# Mutations at the interface between a minibinder and a response regulator

The target is a response regulator sequence from Eubacteriales, possibly a single domain of the protein: MKKIVIIDDEYFFRQALIKYVRSFKDEFTVVGDAGNGKLGIELIEQYHPEIILIDISMPQMTGFDVISYIQKQALQTRFIIISGYDKFEYAQKAIQMGVQDFLLKPVTVESLHKSLRQTSERIDQEVKKDQNLEVLDKKKAKLSKLYETFCSITVCKKR

The starting design is a minibinder of 63 residues: MSKKEEILEEMLDMYNDAKEKYGMSDKSLLMSVAIQMAKKTDDIEEIEEALEYLKEIIEEKEN

Computed backbone of the complex, before any changes:
Amino acid sequence: MKKIVIIDDEYFFRQALIKYVRSFKDEFTVVGDAGNGKLGIELIEQYHPEIILIDISMPQMTGFDVISYIQKQALQTRFIIISGYDKFEYAQKAIQMGVQDFLLKPVTVESLHKSLRQTSERIDQEVKKDQNLEVLDKKKAKLSKLYETFCSITVCKKR
Amino acid sequence: MSKKEEILEEMLDMYNDAKEKYGMSDKSLLMSVAIQMAKKTDDIEEIEEALEYLKEIIEEKEN
Repeated sequence: MKKIVIIDDEYFFRQALIKYVRSFKDEFTVVGDAGNGKLGIELIEQYHPEIILIDISMPQMTGFDVISYIQKQALQTRFIIISGYDKFEYAQKAIQMGVQDFLLKPVTVESLHKSLRQTSERIDQEVKKDQNLEVLDKKKAKLSKLYETFCSITVCKKR
Repeated sequence: MSKKEEILEEMLDMYNDAKEKYGMSDKSLLMSVAIQMAKKTDDIEEIEEALEYLKEIIEEKEN
């Protein structure tokens, strides 16, 4: 079950998103919600959610500012942008920042569910890839250590 | 050339397949299609060019 944080300065819309996500309770759970970017960052750092639903147009700290800040910290959090601004330039920026999806308000329960499932499947695939790479790296480090030990023993014995 | 056309065709197919299924506006769906395509391939410049082209077509079609 994936953990979700919701960051949106519009109270009633944020409550609607919470209700939509709770209707998917077997798949997703809301662990926190925030009305601004600063509080949103605190929740991300506290709960380490797999997925963030985030608005762009927030006062003082935009959703892009939040995404940039969190990405600099190398956290394994994925972002879905939900915004009332219909500028295609924001989709281009979202691509460049590597976000998982961009949805324009108003958002339907069906479109949110589709976006969340696609993102969850990508997370699962990436976790499997990371586990395989970690196992391979551990095997490489073990072999390198054994080679160093073998070379040290061989040199000593040749004397 | 043919890579740009392949990306444009696939994005249009994704758009048409999903249109009216999820209650998404044309703009929302196109923006999401561009993001989804960017998760499938590293051809980001071609995806951005296709997005610009499709937004003009979709806006003309809906007007």

The target site combines a helix bearing Phe88, Ala91, Gln92 and Ile95, a loop from Gly98 to Gln100, a strand from Asp101 to Leu104, and another helix bearing Gln118 and Arg122. The binder meets it mainly through helix 2, which includes positions 27 to 39, and helix 3, which includes positions 44 to 55. Below, residues numbered 86 or higher are the target's, and all others are the binder's.

All structures and binding effects are predictions from computer-generated interfaces, not measurements. Each candidate is made from, and compared with, the best design so far, called the working design.

(1) K27G/S28E/S32F alters helix 2, where Lys27 forms a salt bridge with the target's Asp86 and packs against Phe88, Ser28 hydrogen-bonds to the Leu104 backbone, and Ser32 to Asp101. The variant shows greatly reduced predicted binding and is set aside. No reliable complex emerges, perhaps because both serines give way to larger side chains while the salt bridge is lost.

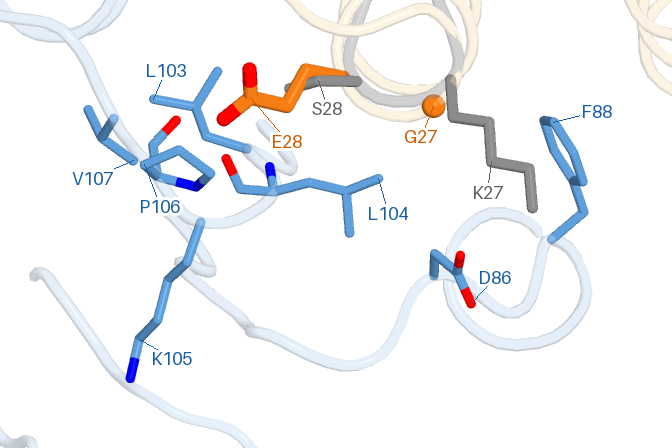
S28E and K27G overlaid on the earlier pose near Asp86, Phe88 and Leu104, with old side chains gray, new ones orange and target residues blue. Only one of the repeated predictions is pictured each time, with dashes for its possible hydrogen bonds; the text follows the consensus of the predictions, so the two can differ.

(2) K27D/Q36E replaces the lysine paired with Asp86 and a glutamine that hydrogen-bonds to the target's Asp101, Arg122 and Gln100 backbone. Adding these mutations is expected to make binding much weaker. The binder's placement becomes uncertain, plausibly because each new carboxylate would face a target aspartate.

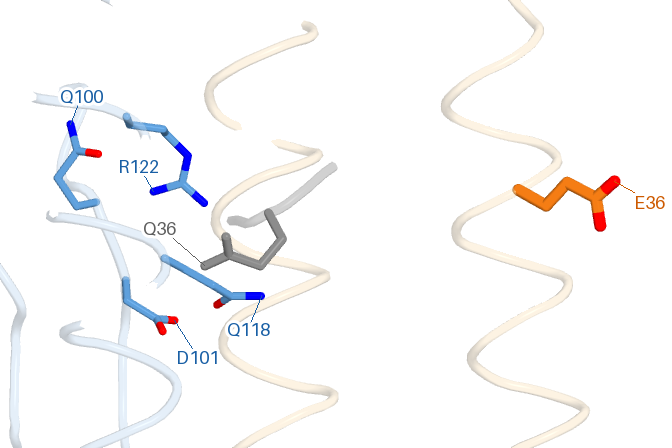
Q36E overlaid near Gln100, Asp101 and Arg122.

(3) K27G/L30M changes Lys27 and Leu30, which both rest against the target's Phe88. The prediction for this pair is that binding deteriorates sharply, with no dependable pose. Methionine is a conservative substitute, so suspicion falls on glycine, which removes the salt bridge and tends to destabilize helices.

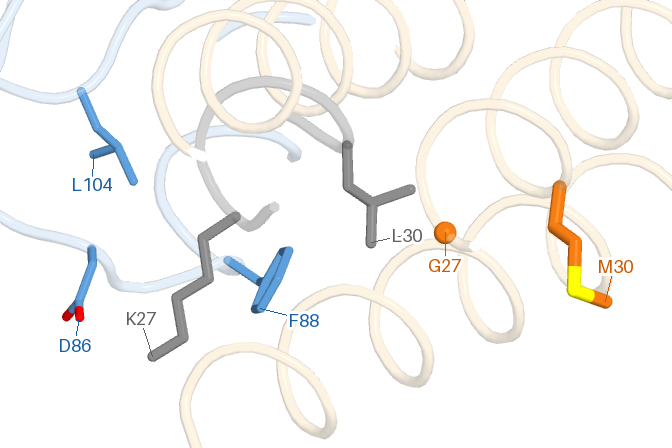
L30M and K27G overlaid near Asp86 and Phe88.

(4) S28D/S32F/Q36N changes the row of binder side chains that hydrogen-bond along the target's strand, from Leu104 to Gln100. The variant shows far poorer computed binding, and its position is unresolved. Phenylalanine cannot replace the serine's bond to Asp101, and asparagine may be too short to reach the glutamine's partners.

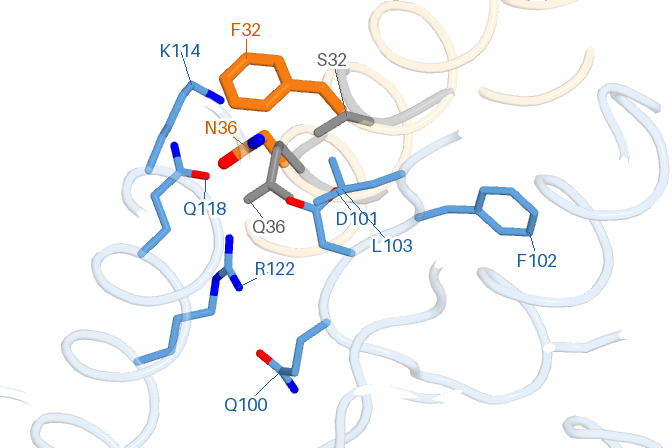
Q36N and S32F overlaid near Gln100, Asp101 and Arg122.

(5) M31D/K55F replaces Met31, which lies among the target's Phe88, Ala91, Phe102 and Leu104, and Lys55, which touches Phe88 from helix 3. The pair is predicted to make binding much weaker, and no credible complex results. Burying a charged aspartate in this nonpolar patch is the likely cost.

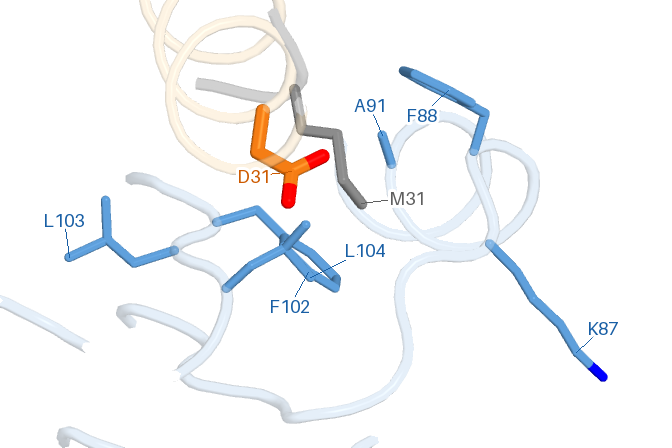
M31D overlaid near Phe88, Ala91, Phe102 and Leu104.

(6) L30H/Q36E/L51K changes the binder leucines that pack against Phe88, along with the hydrogen-bonding Gln36. The modelled result is that binding deteriorates severely, leaving no trustworthy pose. More polar side chains may cover the aromatic ring poorly, and glutamate again puts negative charge beside Asp101.

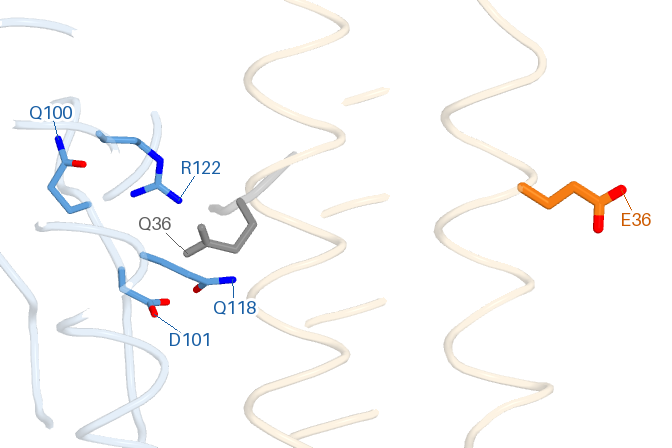
Q36E overlaid near Asp101, Gln118 and Arg122.

(7) M31Q/K55E returns to the methionine in the nonpolar patch and the lysine beside Phe88. The variant shows greatly reduced predicted binding and cannot be placed reliably. Glutamine is close to methionine in size, which suggests that the patch needs hydrophobic character, although Glu55 may also contribute.

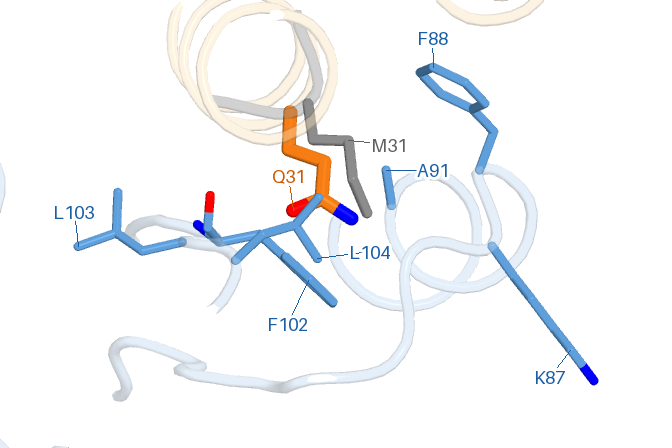
M31Q overlaid near Phe88, Phe102 and Leu104.

(8) K39Y/E48L replaces Lys39, which hydrogen-bonds to the backbone of the target's Gly98 and Val99 and lies against Gln100 and Arg122, and Glu48, which touches Gln92. Adding the pair is predicted to make binding tighter, and this candidate becomes the working design. Tyr39 keeps the lysine's contacts, adds packing on Val99 and hydrogen-bonds to Gln100, while Leu48 reaches Ala91 as well as Gln92. Elsewhere, Gln36 gains a bond to Gln118, and Lys27 loses its salt bridge. Broader packing and the removal of positive charge beside Arg122 could both help, but neither mutation is tested alone.

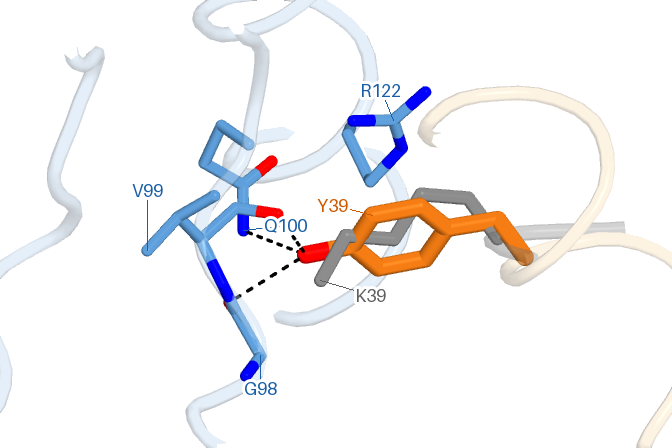
K39Y near Gly98, Val99, Gln100 and Arg122.

(9) S28F/Y39T replaces the serine bonded to the Leu104 backbone and the new tyrosine on the target's loop. The prediction here is that binding deteriorates sharply, with no settled pose. Phenylalanine may crowd the strand without bonding to it, while threonine probably cannot reach as far as tyrosine.

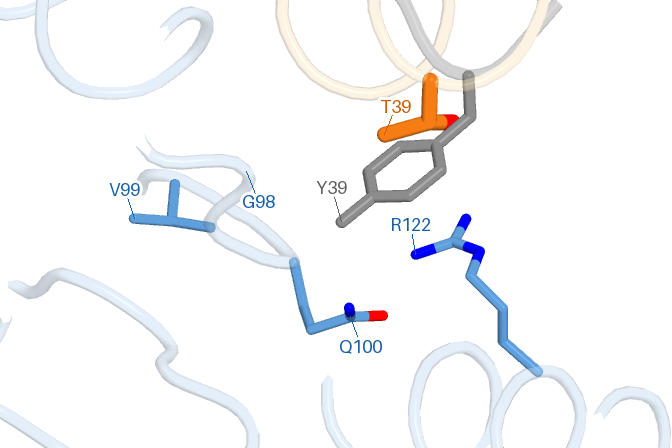
Y39T overlaid near Val99, Gln100 and Arg122.

(10) L48E/E52Q restores glutamate where Leu48 contacts Ala91 and Gln92, and neutralizes Glu52, which now packs against Phe88. The variant shows much weaker computed binding and no dependable complex. Lost hydrophobic packing may matter, but the starting design forms a complex with Glu48, so that alone is an incomplete explanation.

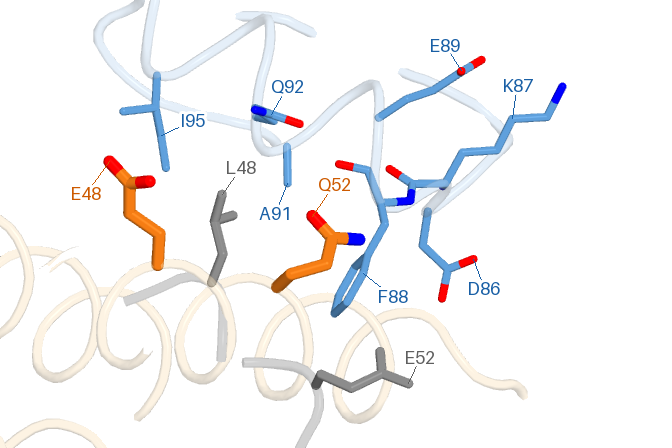
L48E and E52Q overlaid near Phe88, Ala91 and Gln92.

(11) S32F/T41L changes the serine bonded to Asp101 and a binder loop threonine with no consistent target contact. These mutations are expected to make binding far weaker, and the pose is uncertain. Since Thr41 contributes little directly, a bulky ring against Asp101 is the likelier cause.

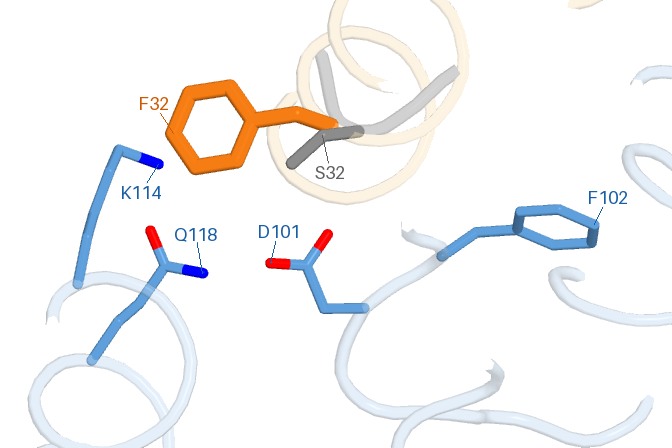
S32F overlaid near Asp101, Phe102 and Gln118.

(12) Q36R/A38I enlarges Gln36, bonded to the target's Gln100, Asp101, Gln118 and Arg122, and Ala38, which touches Ile95. The modelled result is a steep decline in binding, with no credible placement. Arginine could pair with Asp101 but may repel Arg122, and isoleucine may not fit the alanine's space.

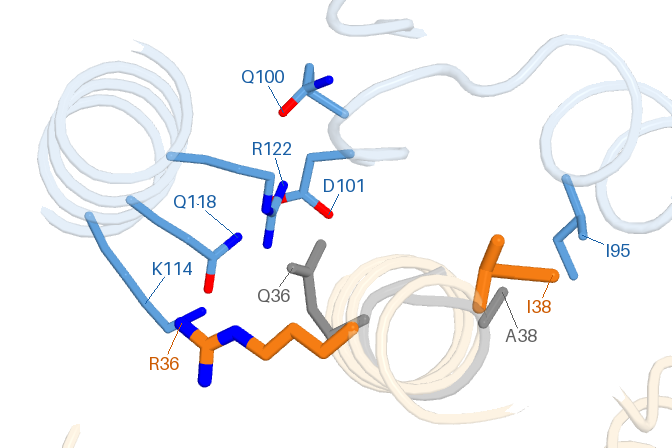
Q36R and A38I overlaid near Ile95, Asp101 and Arg122.

(13) Q36M/E52K/K55Q changes the same glutamine, the glutamate against Phe88, and Lys55, which now forms a salt bridge with Asp86. The variant shows greatly reduced predicted binding and no reliable pose. Methionine presumably cannot sustain the glutamine's hydrogen bonds, though the altered charges on helix 3 may share responsibility.

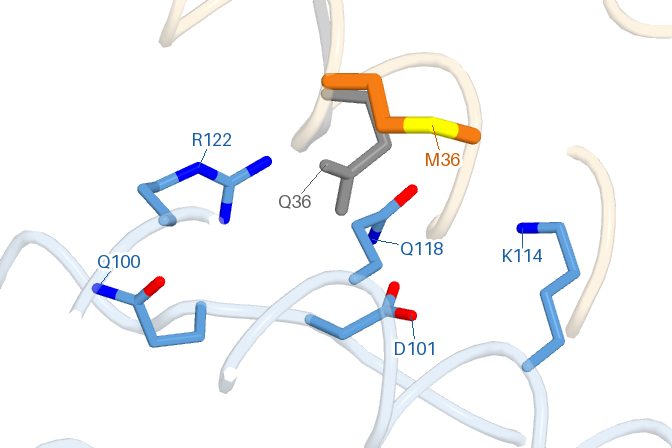
Q36M overlaid near Asp101, Gln118 and Arg122.

(14) Y39N/I47M replaces the tyrosine spanning the target's loop and Arg122, and an isoleucine that only grazes Ile95. The pair is predicted to make binding much weaker, with the binder's position in doubt. Like threonine, asparagine is polar but short, suggesting that position 39 needs reach.

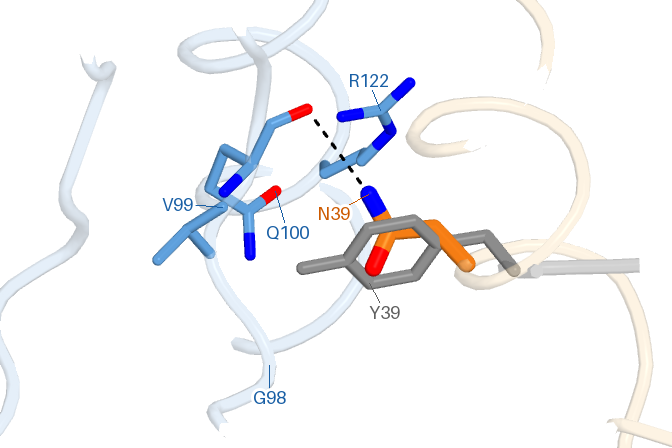
Y39N near Gly98, Val99, Gln100 and Arg122.

(15) S28D/I35F/L48F changes the serine at Leu104, the leucine at Ala91 and Gln92, and Ile35, which nestles among the target's Ala94, Ile95, Val99, Asp101 and Phe102. The computed result is that binding deteriorates severely, and no convincing complex forms. A rigid ring may overfill the hollow around Ile35, although Asp28 or Phe48 could also be responsible.

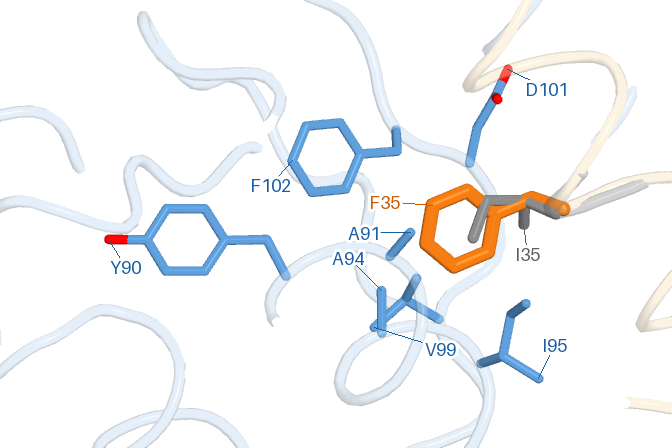
I35F overlaid near Ala94, Ile95, Val99 and Phe102.

(16) K27E/S32D replaces Lys27, now only brushing Asp86 and Leu104, and Ser32, still bonded to Asp101. The variant shows far poorer predicted binding and an unresolved pose. Both new acids would lie near target aspartates, making repulsion a reasonable explanation.

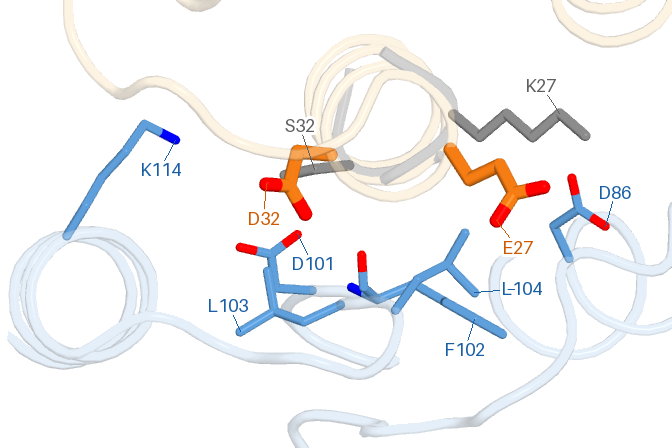
S32D and K27E overlaid near Asp86 and Asp101.

(17) A38N/E52F changes the alanine against Ile95 and the glutamate against Phe88. Adding the pair is expected to make binding weaker, so the working design stands. Asn38 still touches Ile95, but Phe52 makes only marginal contact with Phe88. Leu48 loses Ala91, and the salt bridge to Asp86 passes from Lys55 to Lys27. A polar amide may suit Ile95 poorly, and the new ring apparently offers little in return.

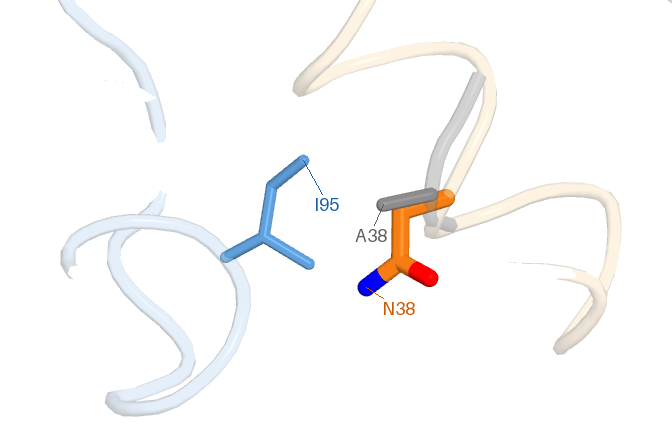
A38N beside Ile95.

(18) Y39W/E52D/K55F replaces the tyrosine on the target's loop, the glutamate against Phe88 and the lysine paired with Asp86. The prediction is that binding improves, and this candidate becomes the working design. Trp39 packs against Gly98, Gln100 and Arg122 and keeps the bond to the Val99 backbone, though those to Gly98 and Gln100 are lost. Asp52 still touches Phe88, Phe55 only skims Asp86, and Lys27 regains its salt bridge. The broad indole ring and the restored bridge may help, but their contributions cannot be separated. Phe55 is tolerated here, which points to M31D as the problem in candidate 5.

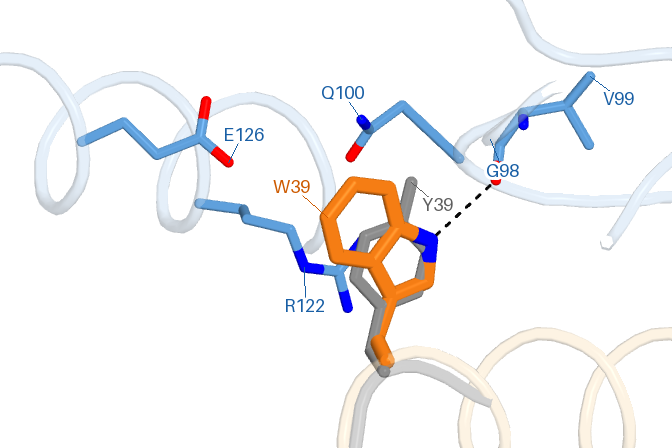
Y39W near Gly98, Val99, Gln100 and Arg122.

(19) K27M/S32D/Q36M changes the lysine bridging to Asp86 and the serine and glutamine bonded to Asp101. The variant shows greatly reduced computed binding, with no dependable pose, and is set aside. The methionines would give up polar bonds, and Asp32 would probably repel Asp101.

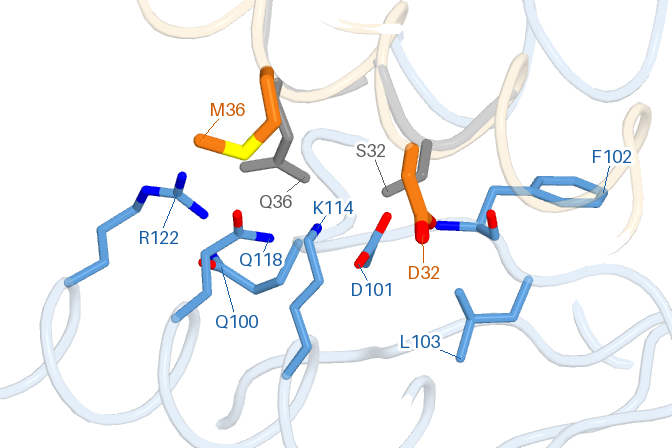
Q36M and S32D overlaid near Asp101, Gln118 and Arg122.

The best design overall is candidate 18, which differs from the start by K39W/E48L/E52D/K55F. Its interface is modelled with confidence, and its predicted binding is far better than that of the starting design.

Its sequence is: MSKKEEILEEMLDMYNDAKEKYGMSDKSLLMSVAIQMAWKTDDIEEILEALDYLFEIIEEKEN

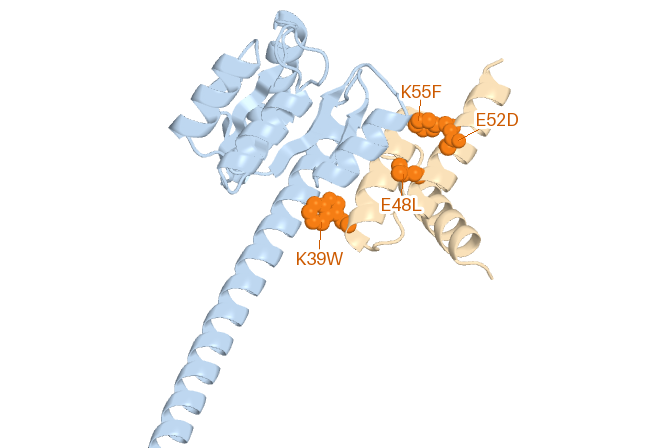
The final complex, with the target pale blue, the binder pale orange and side chains that differ from the start as orange spheres.

Because every candidate combines mutations, preferences at single positions remain inferences. The predictions favor a hydrophobic center, with the binder's Met31 against the target's Ala91, Phe102 and Leu104, and Ile35, a small Ala38 and Ile44 around Ile95. Leu48 extends this surface across Phe88, Gln92 and Ile95. Along the target's strand they favor neutral hydrogen-bonding side chains: small serines at 28 and 32, and a glutamine at 36 that reaches Gln100, Asp101, Gln118 and Arg122. The binder's Tyr22 and Met24, never varied, add contacts around the target's Ser111.

At the edges, the predictions favor a large aromatic residue that can donate a hydrogen bond at 39, a lysine at 27 within reach of Asp86, and an acidic residue at 52, although the contacts do not explain this last preference. They argue against acids facing Asp86 or Asp101, polar replacements for Met31, bulky rings at 28, 32 or 35, and short side chains at 39.